# Mutating a nanobody against the toxin CcdB

The target, toxin CcdB from Alphaproteobacteria: MARFDVHRDRDGSLLLDVQTDSLPYLAIRLMVPLFAIEVAPHPLIATLNPVFQFAGGEVAMMTQYAGAVPQKVLGPVLGSLAAEACAIGRALDMLITGI

The starting nanobody: QVQLVESGGGLVQPRGSLRLSCAASGFTGTPSYESWYRQAPGKEREMVSTIIPRYGVTNYSDSVKGRFTISRDNAKNTVYLHMNSLKPEDTAVYYCNARIYDGYPWGQGTQVTVSS

A model of the two together, with the target as the first chain:
Amino acid sequence: MARFDVHRDRDGSLLLDVQTDSLPYLAIRLMVPLFAIEVAPHPLIATLNPVFQFAGGEVAMMTQYAGAVPQKVLGPVLGSLAAEACAIGRALDMLITGI
Amino acid sequence: QVQLVESGGGLVQPRGSLRLSCAASGFTGTPSYESWYRQAPGKEREMVSTIIPRYGVTNYSDSVKGRFTISRDNAKNTVYLHMNSLKPEDTAVYYCNARIYDGYPWGQGTQVTVSS
């Protein structure tokens, strides 16, 4: 389990793990849902809601819907968005600090 | 086997109302999202409305905003499209679709005809 892993939840939704790998003891992970672009609310706020390619389609990172998920109930890892770390970091900074 | 069944279509006068239903069976739980699409003769299928039940997020195409409302009854595992102020250009076959854990099922469609 690593930061930037994308998990499938029980309802088929996708969750992006944004929690630092420096806190492995926590039983809870901070997760951000990824919406398929065709169902994401519009307009998207570009810095806050970046769009990525994942699993053959486009997904929007819905940063404002971030939530805590117990590690033991996370579904399987489908892949990683580690290559998008800078955009993910900017989205989180925008939500938390406004910069 | 997962099935989505649309109902509630029919012939209606302009400015009239209809409620479409999409009943789901063959799976447990709530889909990650559900959508209504429509296809008029000779046109491509277009999105009408979506709902993301977990977050209470709804979306509408510009052509139906303010006239149509999507809603869901979780106990019945049924999604609805409440259509008001209907116009002849709303005439189409309406399809429901859902994203579930292991699939992307479509219904067979229900015809809505708004007389001119």

The site comprised the target's charged Arg8 to Ser13 stretch, a largely hydrophobic patch around Pro33, Phe35 and Tyr65, and the loop carrying Val39 and Pro41. Numbering is sequential along each chain, without an antibody scheme.

All structures and binding verdicts here were computed, and none was checked by experiment. Each design mutated the template, meaning the best binder up to that point.

## Design 1

Leucine went in place of Ile52, which lay against target Phe35 and Val39, and serine in place of Asn59, which hydrogen-bonded to the target backbone at Val39 and Ala40. The binder's predicted hold was about unchanged, and the template stayed. Leu52 kept only Phe35 and the shorter Ser59 lost the hydrogen bonds, so the contacts did not explain the tie.

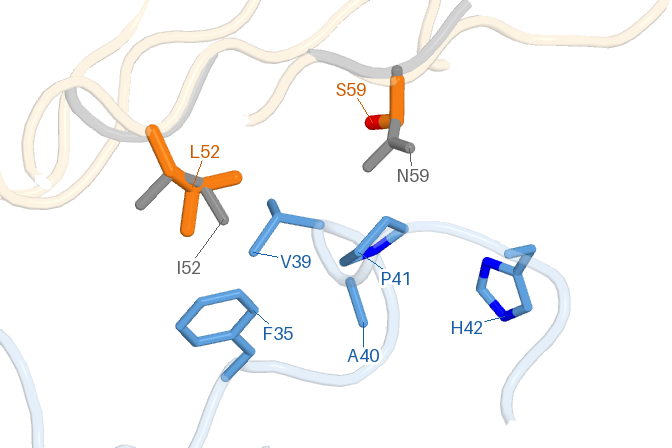
Leu52 and Ser59 near target Phe35, Val39 and Ala40, with old side chains gray, new ones orange and target residues blue. Throughout, dashed lines are the polar contacts of just the one model drawn; some don't hold up in repeat predictions, and the text doesn't count them.

## Design 2

Aspartate in place of Ser32 changed a residue that touched target Asp11 and Ser13 and shared a backbone hydrogen bond with Asp11. Glutamine in place of Arg54 changed the salt-bridge partner of target Asp9. Binding was predicted to be far poorer, with no reliable pose. Adding negative charge and removing positive charge beside two aspartates probably hurt.

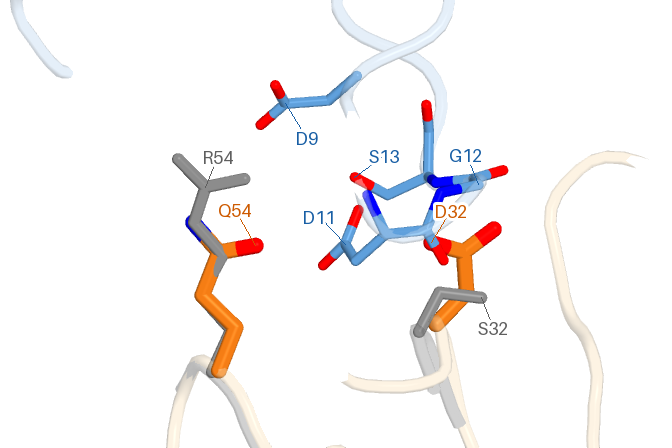
Asp32 and Gln54 overlaid on the template's pose, near target Asp9 and Asp11.

## Design 3

This design had histidine in place of Tyr33, which rested on target Val39, and aspartate in place of Arg54, the partner of target Asp9. Predicted binding suffered badly, and the binder could not be placed with confidence. The charge reversal plausibly turned attraction into repulsion, though the more polar histidine may have contributed.

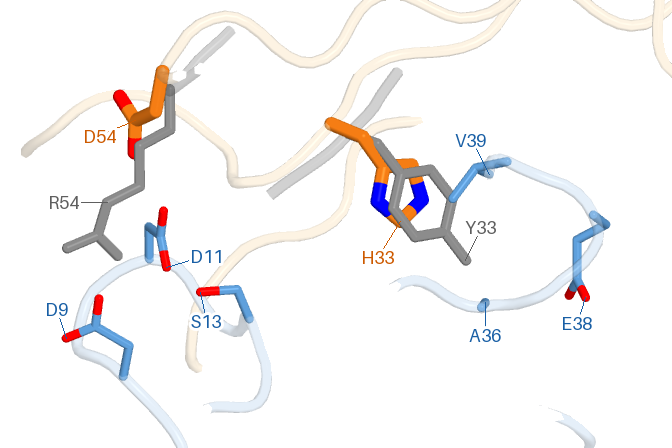
His33 and Asp54 near target Val39 and Asp9.

## Design 4

Glycine went in place of Pro31, which grazed target Asp11, and proline in place of Tyr33, on target Val39. The modelled hold loosened sharply, leaving no dependable pose. Both mutations alter backbone freedom, so CDR1 may have changed shape as well as losing a ring.

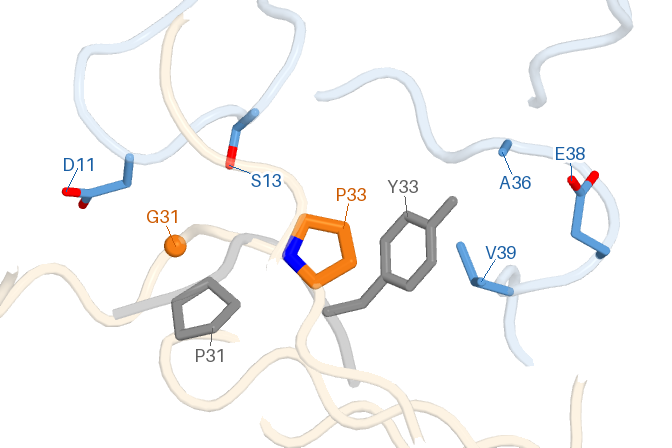
Gly31 and Pro33 of the binder near target Asp11 and Val39.

## Design 5

In CDR3, tryptophan went in place of Arg99, which sat near the like charge of target Arg8. Histidine went in place of Tyr101, which touched target Arg8, Arg10 and Gly12 and hydrogen-bonded to Arg8 through backbone. Binding was expected to be much poorer, and the pose was uncertain. Any relief of repulsion was perhaps outweighed by losing the tyrosine's broad face.

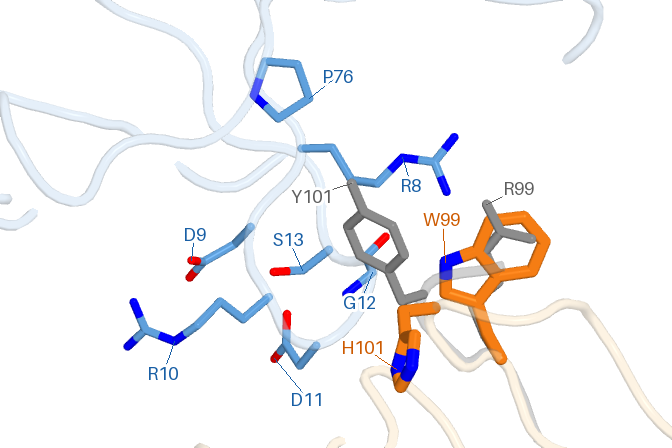
Trp99 and His101 overlaid on the template's pose, near target Arg8 and Arg10.

## Design 6

The mutations were isoleucine in place of Thr50, against target Val39, and glutamine in place of Asp102, which brushed target Arg8. Predicted binding suffered, and no trustworthy pose emerged. Isoleucine may have crowded the valine, or the acid may have helped offset the nearby arginines.

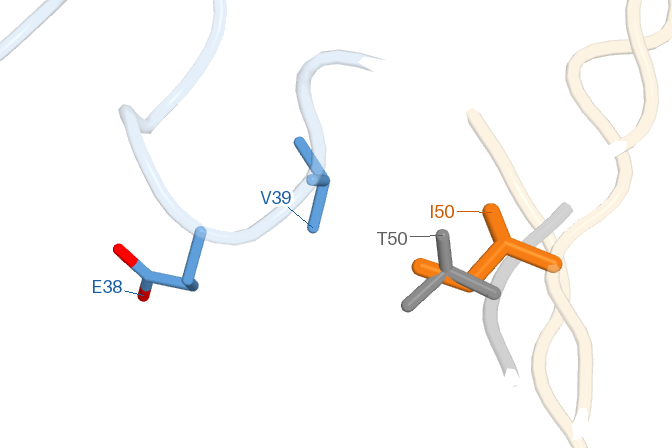
Ile50 near target Glu38 and Val39.

## Design 7

Glycine went in place of both Thr30 and Pro31, each at the fringe of target Asp11, and leucine in place of Tyr33, on target Val39. The computed hold weakened greatly, without a settled pose. Two glycines could have made the loop floppy, or leucine could have been a poor substitute for a flat ring.

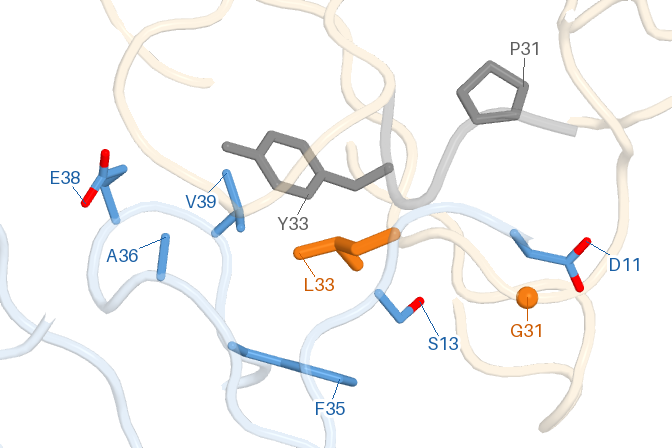
Gly31 and Leu33 near target Asp11 and Val39.

## Design 8

This design carried alanine in place of Ser32, beside target Asp11 and Ser13, glutamate in place of Tyr33, on target Val39, and lysine in place of Ile52, on target Phe35 and Val39. Binding was predicted to be far poorer, and placement was unreliable. Two charges facing hydrophobic side chains seemed the likeliest cause.

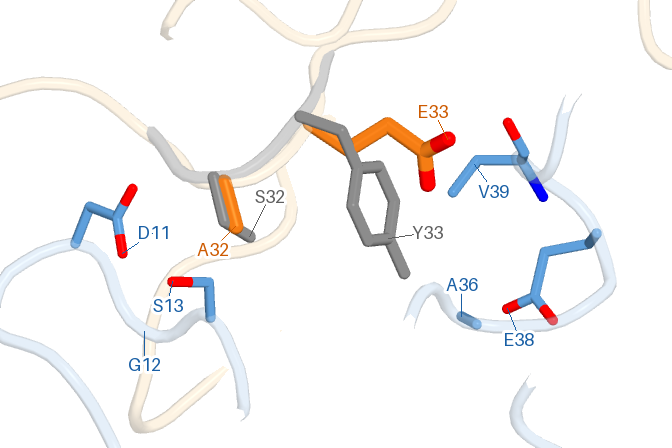
Ala32 and Glu33 overlaid on the template's pose, near target Asp11 and Val39.

## Design 9

Aspartate went in place of Arg99, near target Arg8, and glutamine in place of Tyr101, which covered target Arg8, Arg10 and Gly12. Modelled binding suffered heavily, with no credible pose. An acid might have suited Arg8, but any benefit apparently failed to cover the loss of the original side chains.

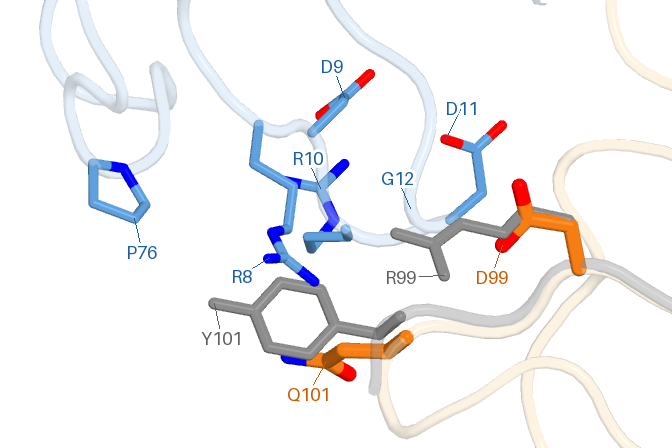
Asp99 and Gln101 overlaid on the template's pose, near target Arg8 and Arg10.

## Design 10

Valine went in place of Tyr55, which lay across target Pro33, Phe35 and Tyr65, and leucine in place of Val57, against target Pro41 and Tyr65. The predicted hold loosened drastically, and the pose was in doubt. Valine was probably too short to span the patch.

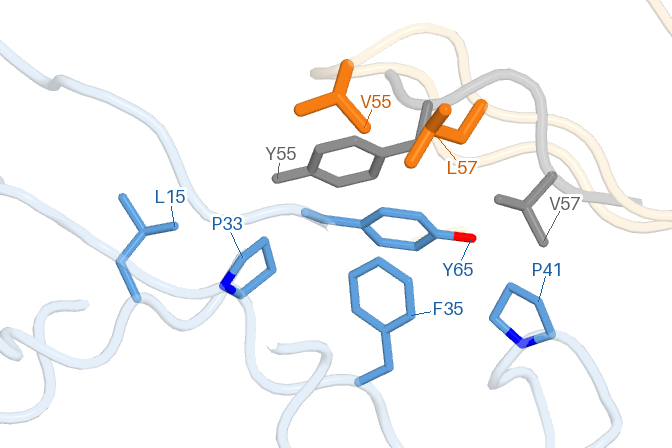
Val55 and Leu57 near target Phe35, Pro41 and Tyr65.

## Design 11

Valine in place of Tyr55, on that same patch, came with valine in place of Thr30 and histidine in place of Pro31, both marginal contacts of target Asp11. Binding was expected to be much poorer, again without a secure pose. The mutation shared with Design 10 was the natural suspect, though it was never tested alone.

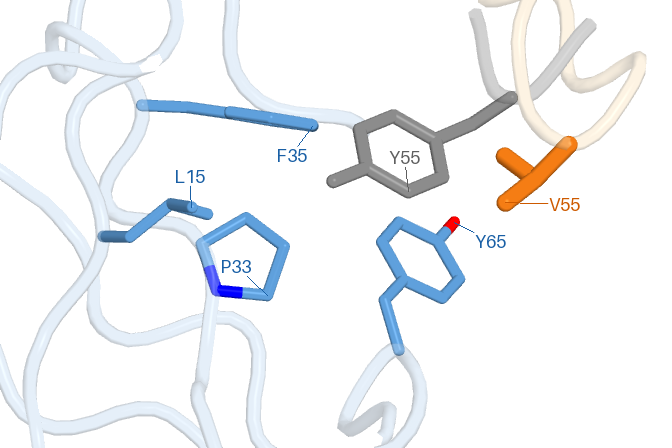
Val55 near target Pro33, Phe35 and Tyr65.

## Design 12

Serine went in place of Thr30, which skimmed target Asp11, and alanine in place of Ser32, next to target Asp11 and Ser13. Predicted binding improved, and this became the template. Ser30 stayed peripheral, while Ala32 kept the backbone hydrogen bond and added target Gly12. A small nonpolar side chain may have nestled better there, which suggested that Design 8 had suffered from its other mutations.

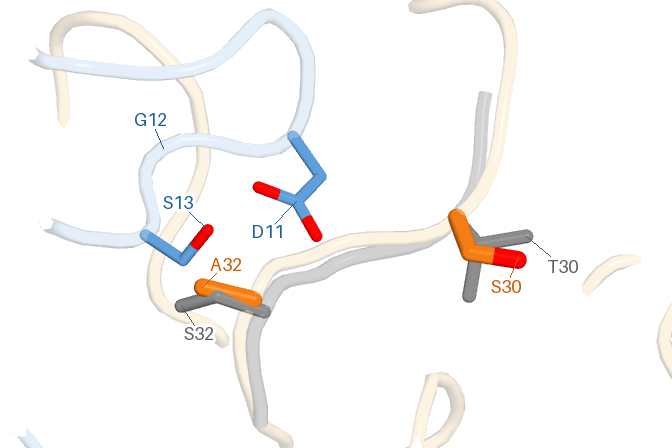
Ser30 and Ala32 near target Asp11, Gly12 and Ser13.

## Design 13

Phenylalanine went in place of Ile52, on target Phe35 and Val39, and proline in place of Val57, on target Pro41 and Tyr65. The modelled hold tightened, and both mutations were carried forward. Each kept its partners, and binder Arg99 gained target Gly12. The two rings perhaps filled the hydrophobic surface more snugly.

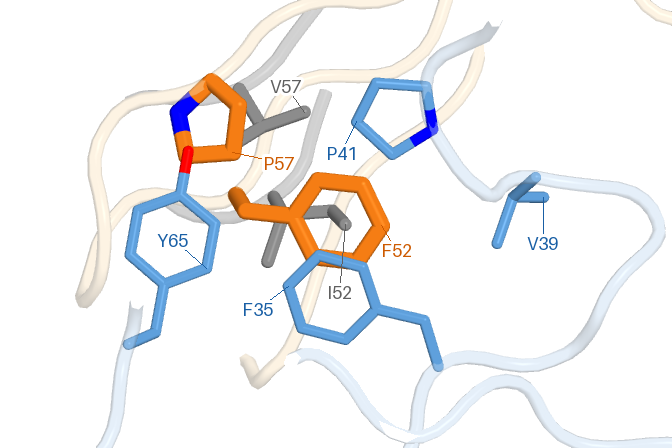
Phe52 and Pro57 near target Phe35, Val39, Pro41 and Tyr65.

## Design 14

Threonine went in place of both Arg54, by now bridging target Asp9 and Asp11, and Ile100, which grazed target Asp11 and Gly12. Binding was predicted to be far poorer. Thr54 managed only a hydrogen bond to Asp11, Thr100 remained marginal, and binder Arg99 lost Gly12. The missing salt bridges were the probable cause, consistent with Designs 2 and 3.

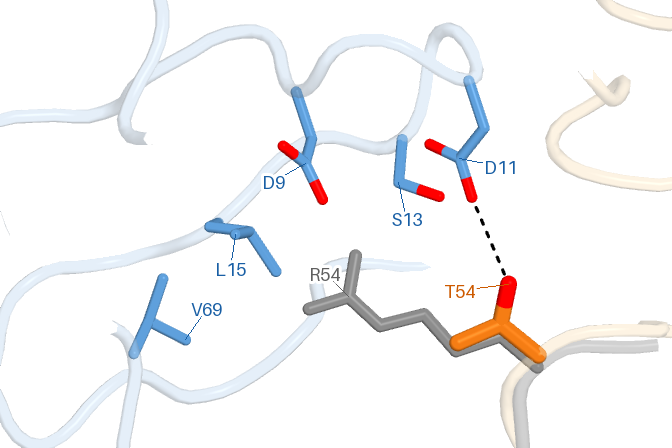
Thr54 near target Asp9 and Asp11.

## Design 15

This design had glycine in place of Ser30, at the edge of target Asp11, serine in place of Glu34, which had no steady partner, and isoleucine in place of Pro57, on target Pro41 and Tyr65. Computed binding improved, and all three entered the template. Ile57 also reached target Phe35, a plausible source of the gain, although binder Arg99 lost Gly12. Gly30 and Ser34 added no contacts but could have helped indirectly.

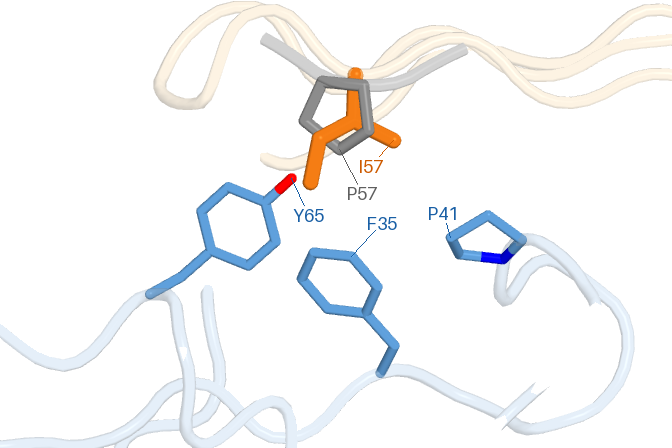
Ile57 near target Phe35, Pro41 and Tyr65.

## Design 16

Proline went in place of Ile100, lightly touching target Asp11 and Gly12, and methionine in place of Tyr101, then lying on target Arg8, Asp9 and Arg10. The predicted hold loosened severely. Met101 moved to target Ala36 and Pro100 toward target Glu38, suggesting a displaced CDR3. Binder Ala32 traded Gly12 for Asp11, and a new salt bridge from binder Asp102 to Arg8 did not compensate.

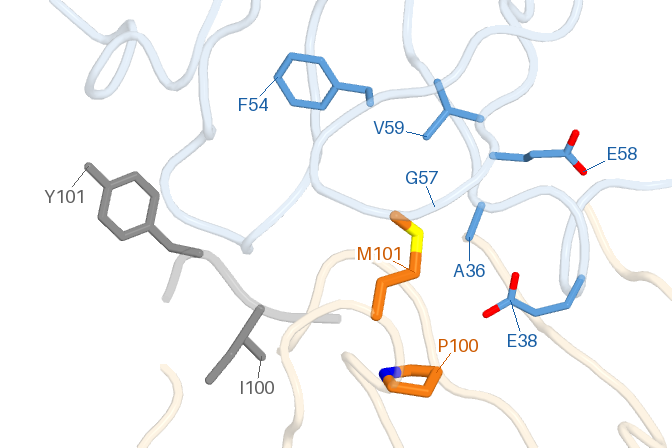
Pro100 and Met101 near target Ala36 and Glu38, with the template overlaid on the new pose.

## Design 17

Methionine went in place of Phe52, on target Phe35 and Val39, and phenylalanine in place of Tyr55, on target Pro33, Phe35 and Tyr65. Binding was expected to be far poorer. Both kept their partners and binder Ala32 gained packing on target Asp11, so the contacts left the drop unexplained. Methionine's flexibility or the missing hydroxyl may have mattered.

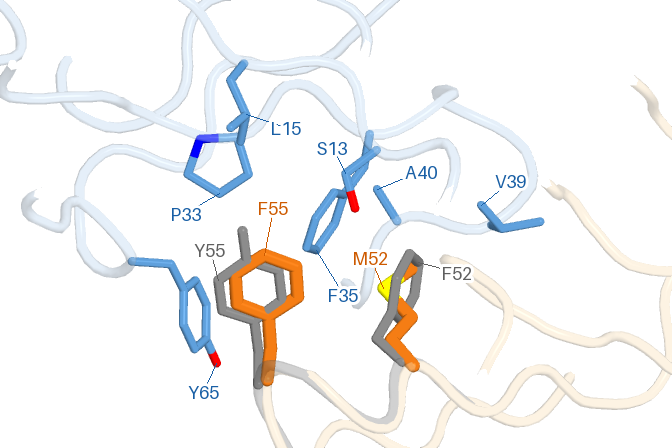
Met52 and Phe55 near target Pro33, Phe35, Val39 and Tyr65.

## Design 18

Tryptophan went in place of Tyr55, on target Pro33, Phe35 and Tyr65, and phenylalanine in place of Tyr101, along target Arg8 to Arg10. Predicted binding improved, and both mutations were kept. The old partners remained, while Trp55 added target Ser13 and Leu15 and Phe101 added target Pro76. Wider aromatic coverage likely helped, though the credit could not be divided.

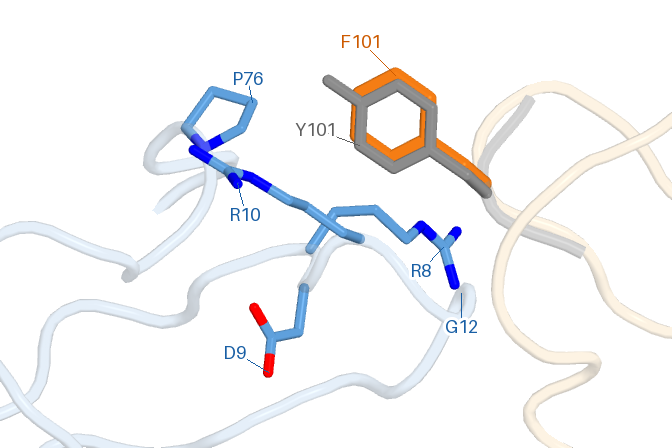
Phe101 near target Arg8, Asp9, Arg10 and Pro76.

## What this target wants

Design 18 was the best overall, with a confidently modelled interface and far better predicted binding than the start: QVQLVESGGGLVQPRGSLRLSCAASGFTGGPAYSSWYRQAPGKEREMVSTIFPRWGITNYSDSVKGRFTISRDNAKNTVYLHMNSLKPEDTAVYYCNARIFDGYPWGQGTQVTVSS

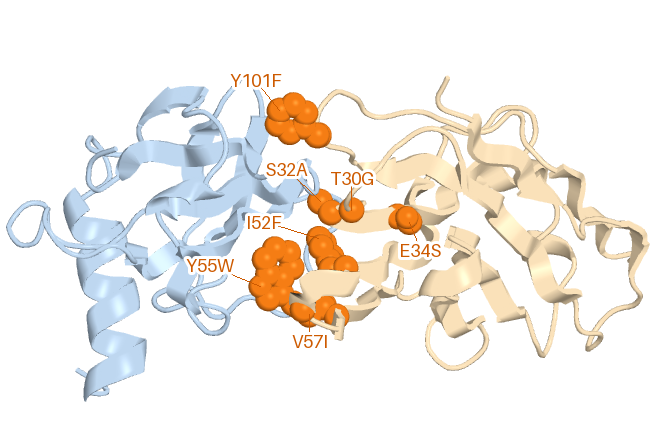
The final complex, with the target pale blue, the binder pale orange and side chains that differ from the start as orange spheres.

The predictions favored a hydrophobic CDR2 around target Phe35: phenylalanine at 52, isoleucine at 57 and, at 55, tryptophan, a large ring that retains a hydrogen-bond donor. Binder Arg54 supplied the positive charge for target Asp9 and Asp11, and small Ala32 sat against target Gly12 and Ser13 while its backbone bonded to Asp11. Binder Tyr33 and Thr50 covered target Val39, with Asn59 bonding to the backbone there, though that bond seemed dispensable. Position 101 favored a six-membered aromatic ring along target Arg8 to Arg10.

The predictions disfavored removing Arg54 or Tyr33, shrinking 55 or 101 to valine, histidine, glutamine or methionine as tried, placing charges against the hydrophobic patch, and adding acids near the target's aspartates. Designs replacing Pro31 or Arg99 also fared poorly, despite the latter's like-charged neighbor. Since mutations always came in groups, each single-position preference remains an inference.